# Tuning a minibinder against a Planctomycetota PpiC domain

How can a small protein cover greasy patches without burying the polar groups between them unpaired? That was the problem posed by this site on a PpiC domain-containing protein from a Planctomycetota bacterium, where hydrophobic and aromatic side chains mingled with amides, histidines and acids. All structures and binding outcomes here were computed, not measured.

Target sequence: MRLMSEPERIEIQHVLVSFKETQVAADRTKEEAETLAAQVLERAKGGDDFTALVREFSDDPVHEEDPSPGVYKMINAGVDGMDFGQVISELNGRAAEKEAELTKKIEEGDLSVDDAQVVMQDFVEELQADAAKRQADTPHPRKAMVAAFGDVGFSLEAGEVGLAVFDDEKSPFGWHIIKRLS

Starting binder, 72 residues: VYEEIDKDNIEFVKFFLSSKKGKSVIFPVFEDSYEEEEKEARELKELLSKNFPDVDVKIRPGPSPYLEVKKR

A model of the two together, with the target as the first chain:
């Protein structure tokens, strides 16, 4: 049952604190995870830099170069129109087109095989960065997320911090300290 | 339909493997429910593992499952 006053779209940031017996298999006991989650929650509510908390404590993997680690965009109802299979097909087409272009230059004597390989490698990395950006900009349907994660996230006001408590069924990966960003 | 999606995913990984700098790529799995996303992630993992024995394919647990392909 959906709450009538909930927003349609939110952006949240979270810290996951997990333990050995979950699928995450973090190197701590359940009791240690519960204690740590309470400490992270207290610091987050106290105004600590949330991105720093994510980098220090989150068991949800982050890339060091990500300026906004642990951020998820969600949509309450409906399905995002993004078809990632179509994105992959489009990117494959662009890669194949580039290969054909470079092959022609090699045949014409305008480019060495070694130089073409470097150009192609750089182009593929550009395409993968584009795919990653499209993925990051696409909101996740709430129903496709861990239930407690969505329930807490959509119950918060912007700027508010909450906690999704570990539960075998509704929050099976551990404790999520959640800040609603928008 | 199914065969075209499988071919596209395989081709995309081939391009990833030709890159010198990339160490991993993430495949988002967008379905209508968490259970469907887990199912699709498992099927994709099986497909890619079969076609690319030189990579590690892992389903990363979290608020939404997704598949990570890493070079060994």
């Amino acid at each position: 049952m959906r709450l009538m006053s909930e927003p349609e779209r939110i952006e949240i940031q979270h810290v996951l604190v997990s333990f050995k017996e979950t699928q995450v298999a973090a190197d701590r006991t359940k009791e240690e995870a519960e204690t740590l989650a309470a400490q992270v929650l207290e610091r987050a509510k106290g105004g600590d830099d949330f991105t720093a908390l994510v980098r220090e404590f989150s068991d949800d993997p982050v890339h060091e170069e990500d300026p906004s680690p642990g951020v998820y965009k969600m949509i309450n109802a409906g399905v995002d129109g993004m078809d990632f299979g179509q994105v992959i097909s489009e990117l494959n087409g662009r890669a194949a087109e580039k290969e054909a272009e470079l092959t022609k230059k090699i045949e014409e004597g305008d480019l060495s095989v070694d130089d073409a390989q470097v150009v192609m490698q750089d182009f593929v990395e550009e395409l993968q960065a584009d795919a990653a950006k499209r993925q990051a900009d696409t909101p996740h349907p709430r129903k496709a997320m861990v239930a407690a994660f969505g329930d807490v996230g959509f119950s918060l006001e912007a700027g508010e911090v909450g906690l999704a408590v570990f539960d075998d069924e509704k929050s099976p990966f551990g404790w999520h300290i959640i800040k609603r960003l928008s | 339909v199914y065969e075209e999606i499988d071919k596209d995913n395989i081709e995309f990984v081939k391009f990833f493997l030709s890159s010198k700098k990339g160490k991993s790529v993430i495949f988002p799995v967008f379905e209508d429910s968490y259970e469907e996303e887990e199912k699709e992630a498992r099927e994709l993992k099986e497909l890619l593992s079969k076609n690319f024995p030189d990579v590690d394919v892992k389903i990363r647990p979290g608020p939404s499952p997704y598949l990570e392909v890493k070079k060994r």

Each step applied swaps to the parent, the best binder so far, and was compared with it.

## Step 1: N9D+E11D+S33N+G62Q

In the binder's first helix, N9 grazed target I88 and E11 rested on target N92. Loop residues S33 and G62 brushed target K143/A144 and V146/F173, respectively. The swaps were predicted to weaken binding greatly. No reliable pose emerged, so the cause could not be traced.

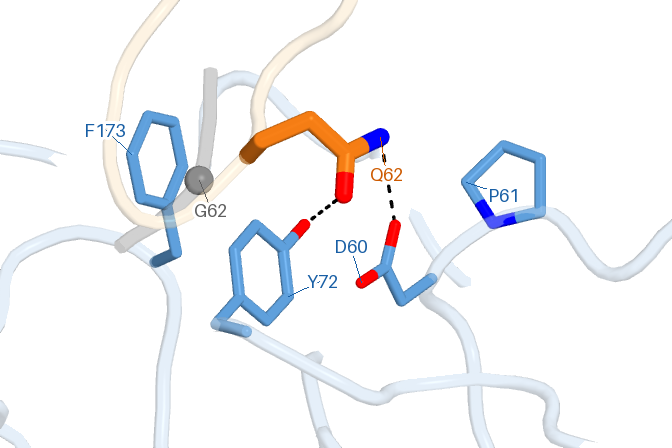
G62Q with target D60, P61, Y72 and F173, showing the old side chain in gray, the new in orange and target residues in blue. Only one of the repeated predictions is pictured each time, with dashes for its possible hydrogen bonds; the description keeps to bonds found in a majority of the models.

## Step 2: N9F+P28G+D32Q+P63I

Binder P63, in a loop, nestled against target H14, Y72, F149 and H176, with a backbone hydrogen bond to V146. Strand residue P28 lay on target F84 and Q135, while N9 and D32 made only glancing contact. This set came out far behind in the prediction, without a dependable pose. Removing two prolines may have cost both packing and backbone rigidity.

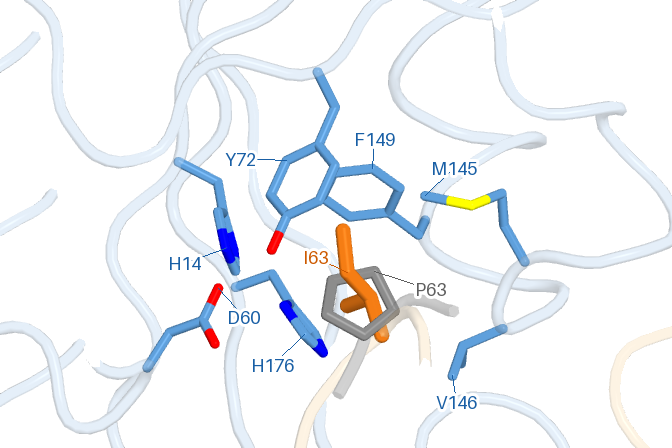
P63I with target H14, Y72, V146, F149 and H176.

## Step 3: F15K+K21R+P28S+P63M

Besides those same prolines, this step replaced helical F15, which covered target N92, A95, M120 and V124, and loop residue K21, which packed and hydrogen-bonded with target E125. It was expected to hurt badly, and the model could not place the binder confidently. Flexible methionine may be a poor substitute for a compact ring, though any swap could have contributed.

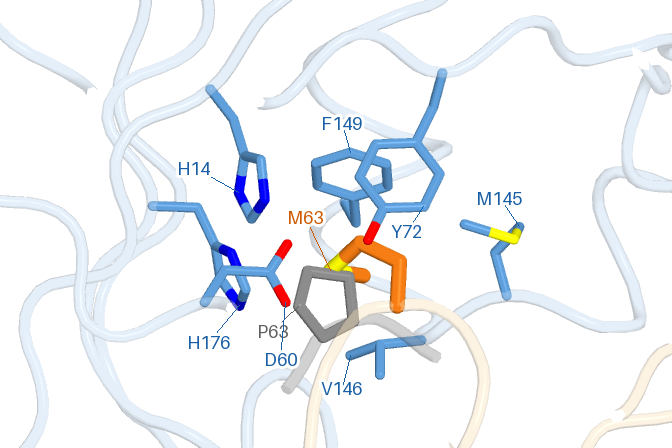
P63M with target H14, Y72, V146, F149 and H176.

## Step 4: F16L+K20L

Binder F16, in the first helix, leaned on target Q128, and K20, in the following loop, on target Q121. The pair was predicted to weaken binding. The leucine at 16 still met Q128, but the one at 20 found no lasting partner. The pose shifted, and despite new hydrogen bonds elsewhere, binder D8 and E11 let go of target S89 and N92, suggesting a less securely seated helix.

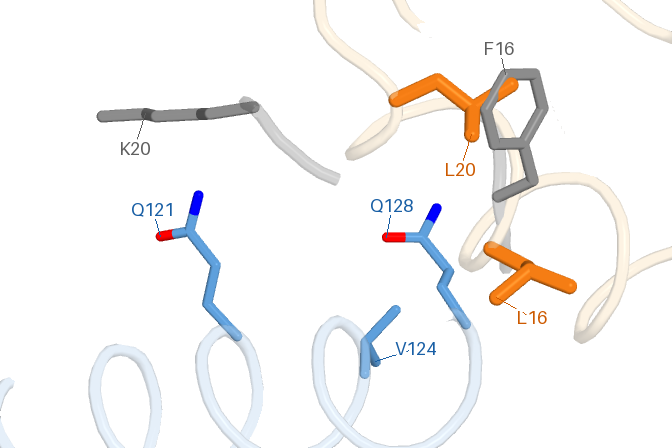
F16L and K20L with target Q121, V124 and Q128.

## Step 5: F12L+F16L+S33N+S64N

Helical F12 packed against target I88, L91 and Q128, the last shared with binder F16. In the loops, S33 skimmed target K143/A144 and S64 touched target M145. The variant fell far behind in the prediction and had no trustworthy pose. Shrinking both phenylalanines may have left the helix face underpacked.

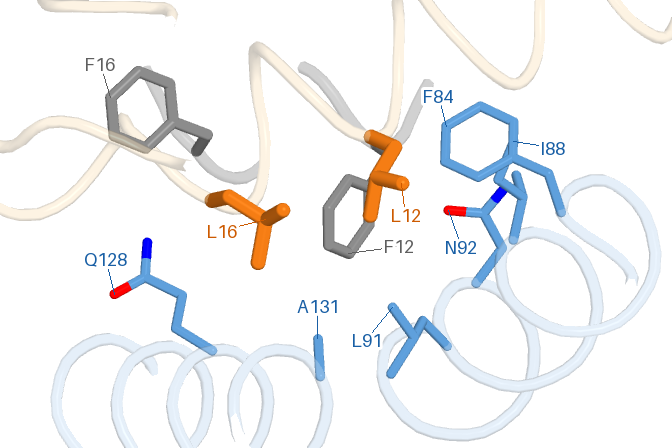
F12L and F16L with target I88, L91 and Q128.

## Step 6: F15R+P61L

Binder F15 spanned target N92, A95, M120 and V124, while the binder's loop residue P61 sat on target Q23, V24 and F173. These swaps were predicted to strengthen binding, and the variant became the parent.

R15 kept the packing on target A95 and V124, hydrogen-bonded to N92 and formed a salt bridge with E99. Arginine plausibly suited this mixed surface by pairing a greasy stem with a polar tip. L61 retained target Q23 and F173, and binder S24 and S64 gained hydrogen bonds to target H63 and H140, respectively. Neither swap was tested alone.

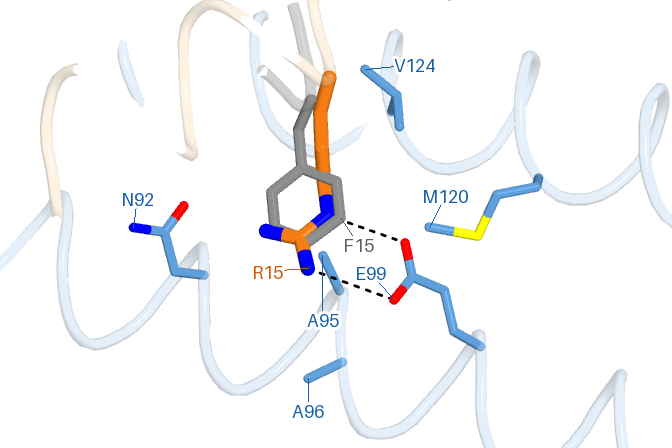
F15R with target N92, A95, E99 and V124.

## Step 7: F16L+E37K+G62L+P63H

Binder F16 rested on target Q128, and E37, in the second helix, grazed target A144. G62 brushed target V146/F173 beside P63 in its aromatic pocket. The combination was expected to hurt.

The new histidine hydrogen-bonded to target H14 and Y72, K37 bonded to target H140 and the A144 backbone, L62 reached target D60 and F173, and the leucine at 16 kept Q128. However, the hydrogen bonds from binder S24 and S64 vanished. The bulkier loop may have gained contacts at its neighbors' expense.

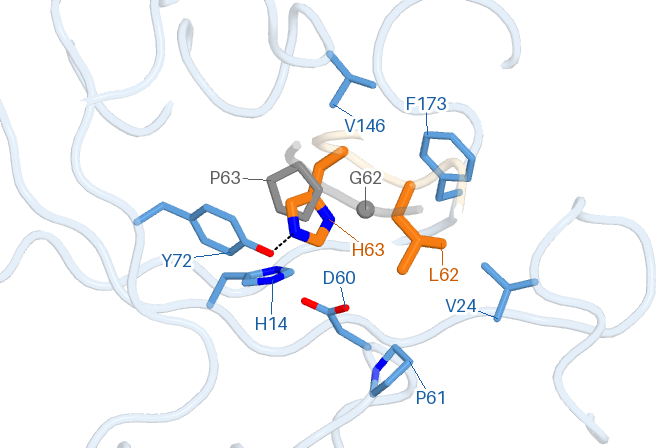
P63H and G62L with target H14, D60, Y72, V146 and F173.

## Step 8: D8Q+G62Y

Helical D8 contacted target S89 and made a backbone hydrogen bond with N92; G62 hardly met the target. The prediction put this variant behind the parent. Q8 added a hydrogen bond to N92, and Y62 spread across target L16, V24, D60, P61 and F173. Yet binder P63 lost target H176 and binder Y34 lost M145, perhaps because the tyrosine nudged the loop aside.

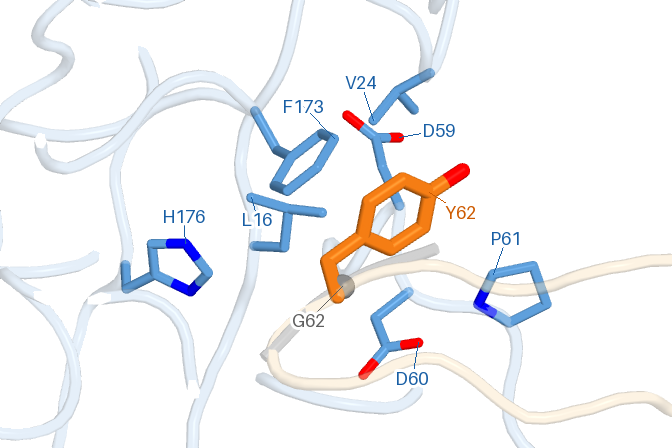
G62Y with target L16, V24, D60, P61 and F173.

## Step 9: S18P+F27L

Loop residue S18 skimmed target Q121, and strand residue F27 skimmed target F84. Replacing them was predicted to weaken binding. Both replacements stayed peripheral, but binder R15 lost its hydrogen bond to target N92 and its packing on V124. Proline, lacking a backbone NH, may have disturbed the end of the helix.

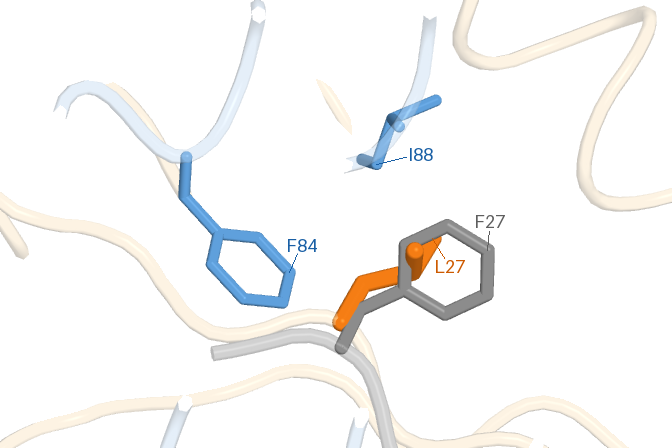
F27L with target F84 and I88.

## Step 10: E11N+G62K

Binder E11 lay against target N92, and G62 lightly touched target V146/F173. This pair was expected to hurt severely. N11 barely reached N92, while K62 packed on target L16, V24, D60 and F173 and made a backbone hydrogen bond with Y72. Binder F12 lost target L91, and Y34 lost target A144. Again a side chain at 62 accompanied losses elsewhere, although these hardly explained so large a drop.

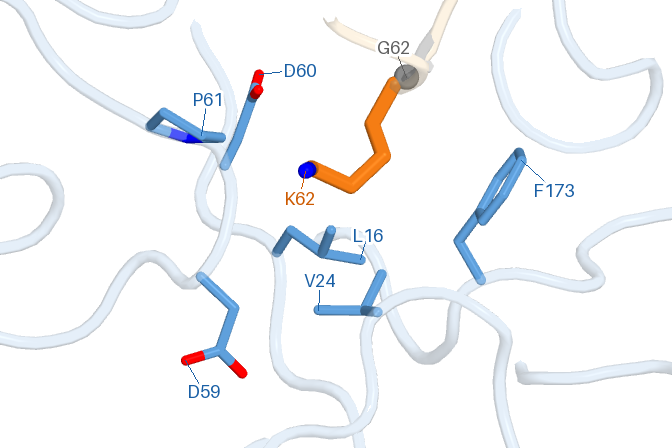
G62K with target L16, V24, D60 and F173.

## Step 11: F16S+K21R

Binder F16 touched target Q128, while K21 formed a salt bridge with target D122 and packed on E125. The variant came out behind in the prediction. S16 still contacted Q128, R21 moved the salt bridge to E125, and binder S24 lost its bond to target H63. Keeping the positive charge was apparently not enough, but the cause remained unclear.

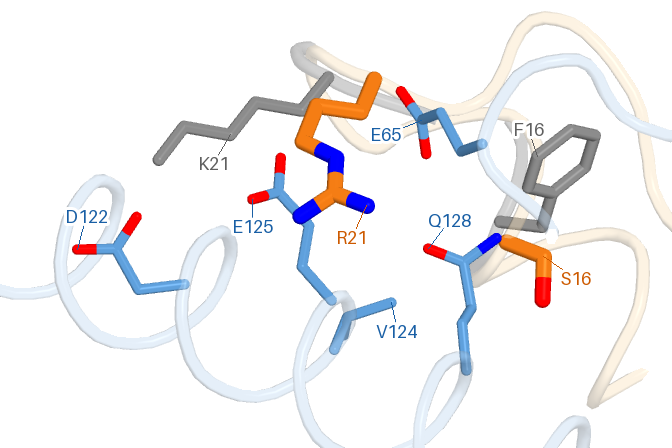
K21R and F16S with target D122, E125 and Q128.

## Step 12: S19G+D32E+S33P+E37K

Loop residue S19 hydrogen-bonded to target E125, and D32 sat near the like-charged target D80. S33 and E37 both grazed target A144. Together the swaps were predicted to weaken binding. K37 packed on A144, but the other replacements made only faint contact, and binder F30 lost target T138. Proline at 33 may have reshaped the loop carrying F30.

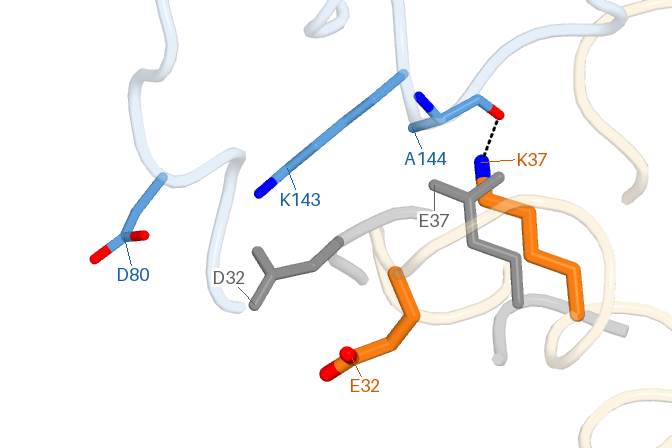
D32E and E37K with target D80, K143 and A144.

## Step 13: R15N+L61N+P63R+S64A

Binder R15 engaged target N92, A95, V124 and E99. In the loop, L61 covered target Q23/F173, P63 occupied the pocket, and S64 met target H140/M145. The prediction left this set far behind, with no credible pose. Altering helix and loop contacts together probably removed too much support.

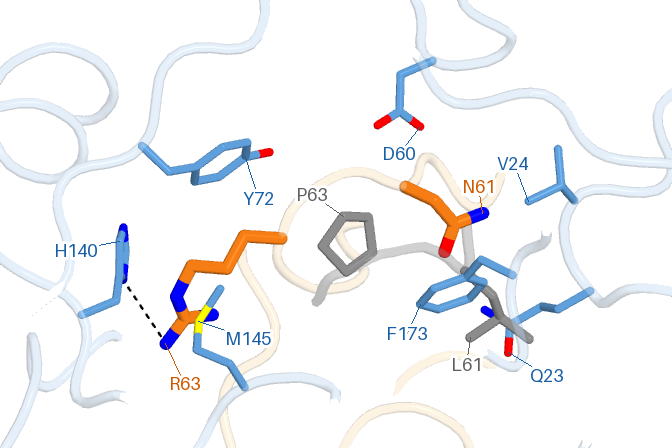
P63R and L61N with target Q23, Y72, M145 and F173.

## Step 14: K21I+E38L

Binder K21 paired with target D122 and lay along E125; E38, in the second helix, just reached target Q23. The swaps were expected to hurt greatly. I21 still packed on E125 but could form no salt bridge, L38 had no stable contact, and binder S24 lost target H63. Putting a hydrocarbon beside two acids was a plausible cost.

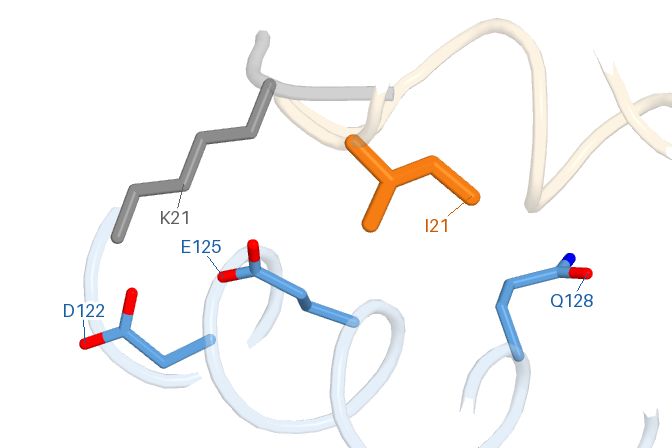
K21I with target D122, E125 and Q128.

## Step 15: D8L+S19H+Y34W+G62Y

Y34, in the binder's second helix, covered target A144, M145, V146 and F173. D8 met target S89/N92, S19 bonded to target E125, and G62 brushed target V146/F173. Binding was predicted to weaken sharply, and no convincing pose remained. Two enlarged side chains near F173 may have crowded each other.

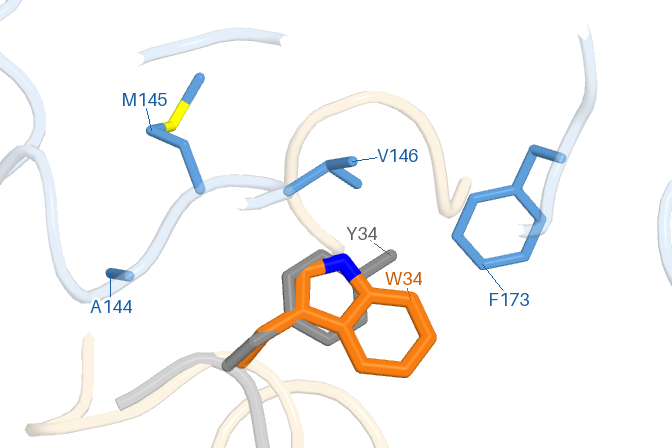
Y34W with target A144, M145, V146 and F173.

## Step 16: N9Y+F16N+S19G+E31N

Binder N9 grazed target I88, F16 leaned on target Q128, S19 bonded to target E125, and loop residue E31 skimmed target P141/A144. This variant came out far ahead in the prediction and became the parent.

Y9 packed on I88, giving that hydrophobic side chain a ring to rest against. N16 and N31 touched the target only lightly, and G19 had no steady contact. Binder R15 gave up its salt bridge with target E99 but gained packing on L91, N92 and L127, suggesting that the helix had settled into a better fit. No swap could be credited alone, and S19G had also appeared in the losing step 12.

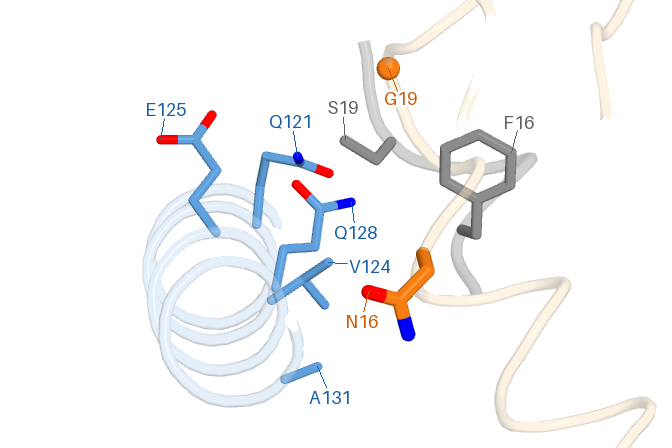
F16N and S19G with target Q121, E125, Q128 and A131.

## Step 17: I5R+F12W+V25I+Y34F

Binder F12 now sat on target F84, I88 and A131, and Y34 on target A144, M145, V146 and F173. Helical I5 and strand residue V25 had no lasting target contacts. The set was expected to hurt, and the parent stayed.

F34 preserved the tyrosine's packing, while R5 and I25 barely reached the target. W12 moved onto target L91, L127 and Q128 while keeping I88, and binder R15 lost its packing on L91, N92 and V124. The larger indole probably competed with arginine for space.

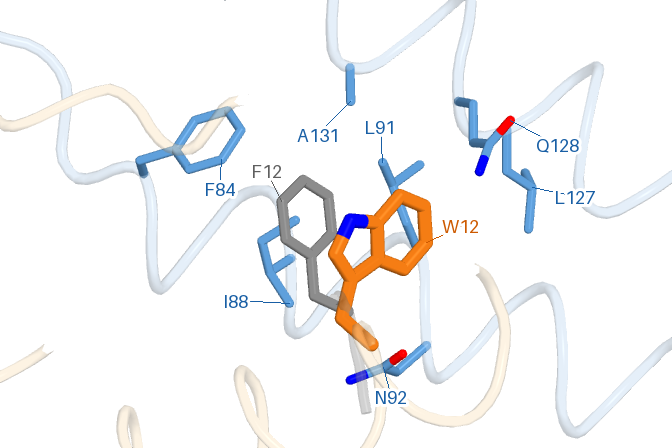
F12W with target I88, L91, L127 and Q128.

## What this target wants from a binder

The best design came from step 16 and carried N9Y+F15R+F16N+S19G+E31N+P61L. It was predicted to bind much more strongly than the start, with a confidently modelled interface.

Final sequence: VYEEIDKDYIEFVKRNLSGKKGKSVIFPVFNDSYEEEEKEARELKELLSKNFPDVDVKIRLGPSPYLEVKKR

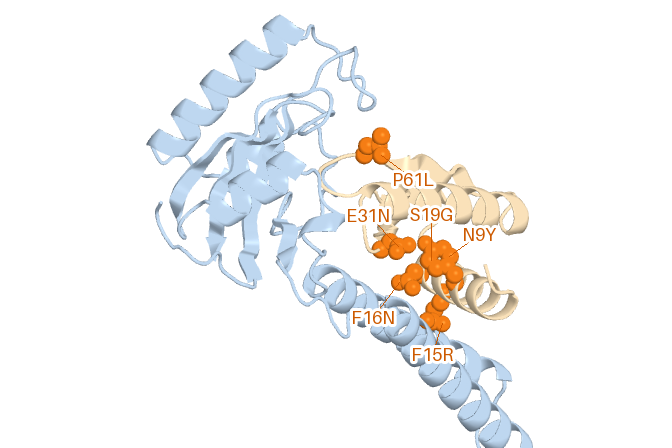
The whole final complex, with the target in pale blue, the binder in pale orange and side chains that differ from the start as orange spheres.

Along the binder's first helix, the predictions favored aromatic rings at 9 and 12 against target I88, with phenylalanine at 12 also covering F84 and A131. At 15 they favored arginine, long enough to lie across target L91, A95, V124 and L127 while hydrogen-bonding to N92. Position 16 did not need a ring.

Elsewhere, they favored keeping binder P28 on target Q135, F30 on target F84/T138/H140 and Y34 on target A144, M145, V146 and F173. The favored loop combined leucine at 61, glycine at 62, proline at 63 in the target's H14/Y72/F149/H176 pocket, and serine at 64 bonding to target H140.

The predictions argued against adding a side chain at 62, replacing P63, resizing F12 or putting a hydrophobe at 21, although each came bundled with other swaps. Extra contacts often failed to pay when neighboring residues lost theirs.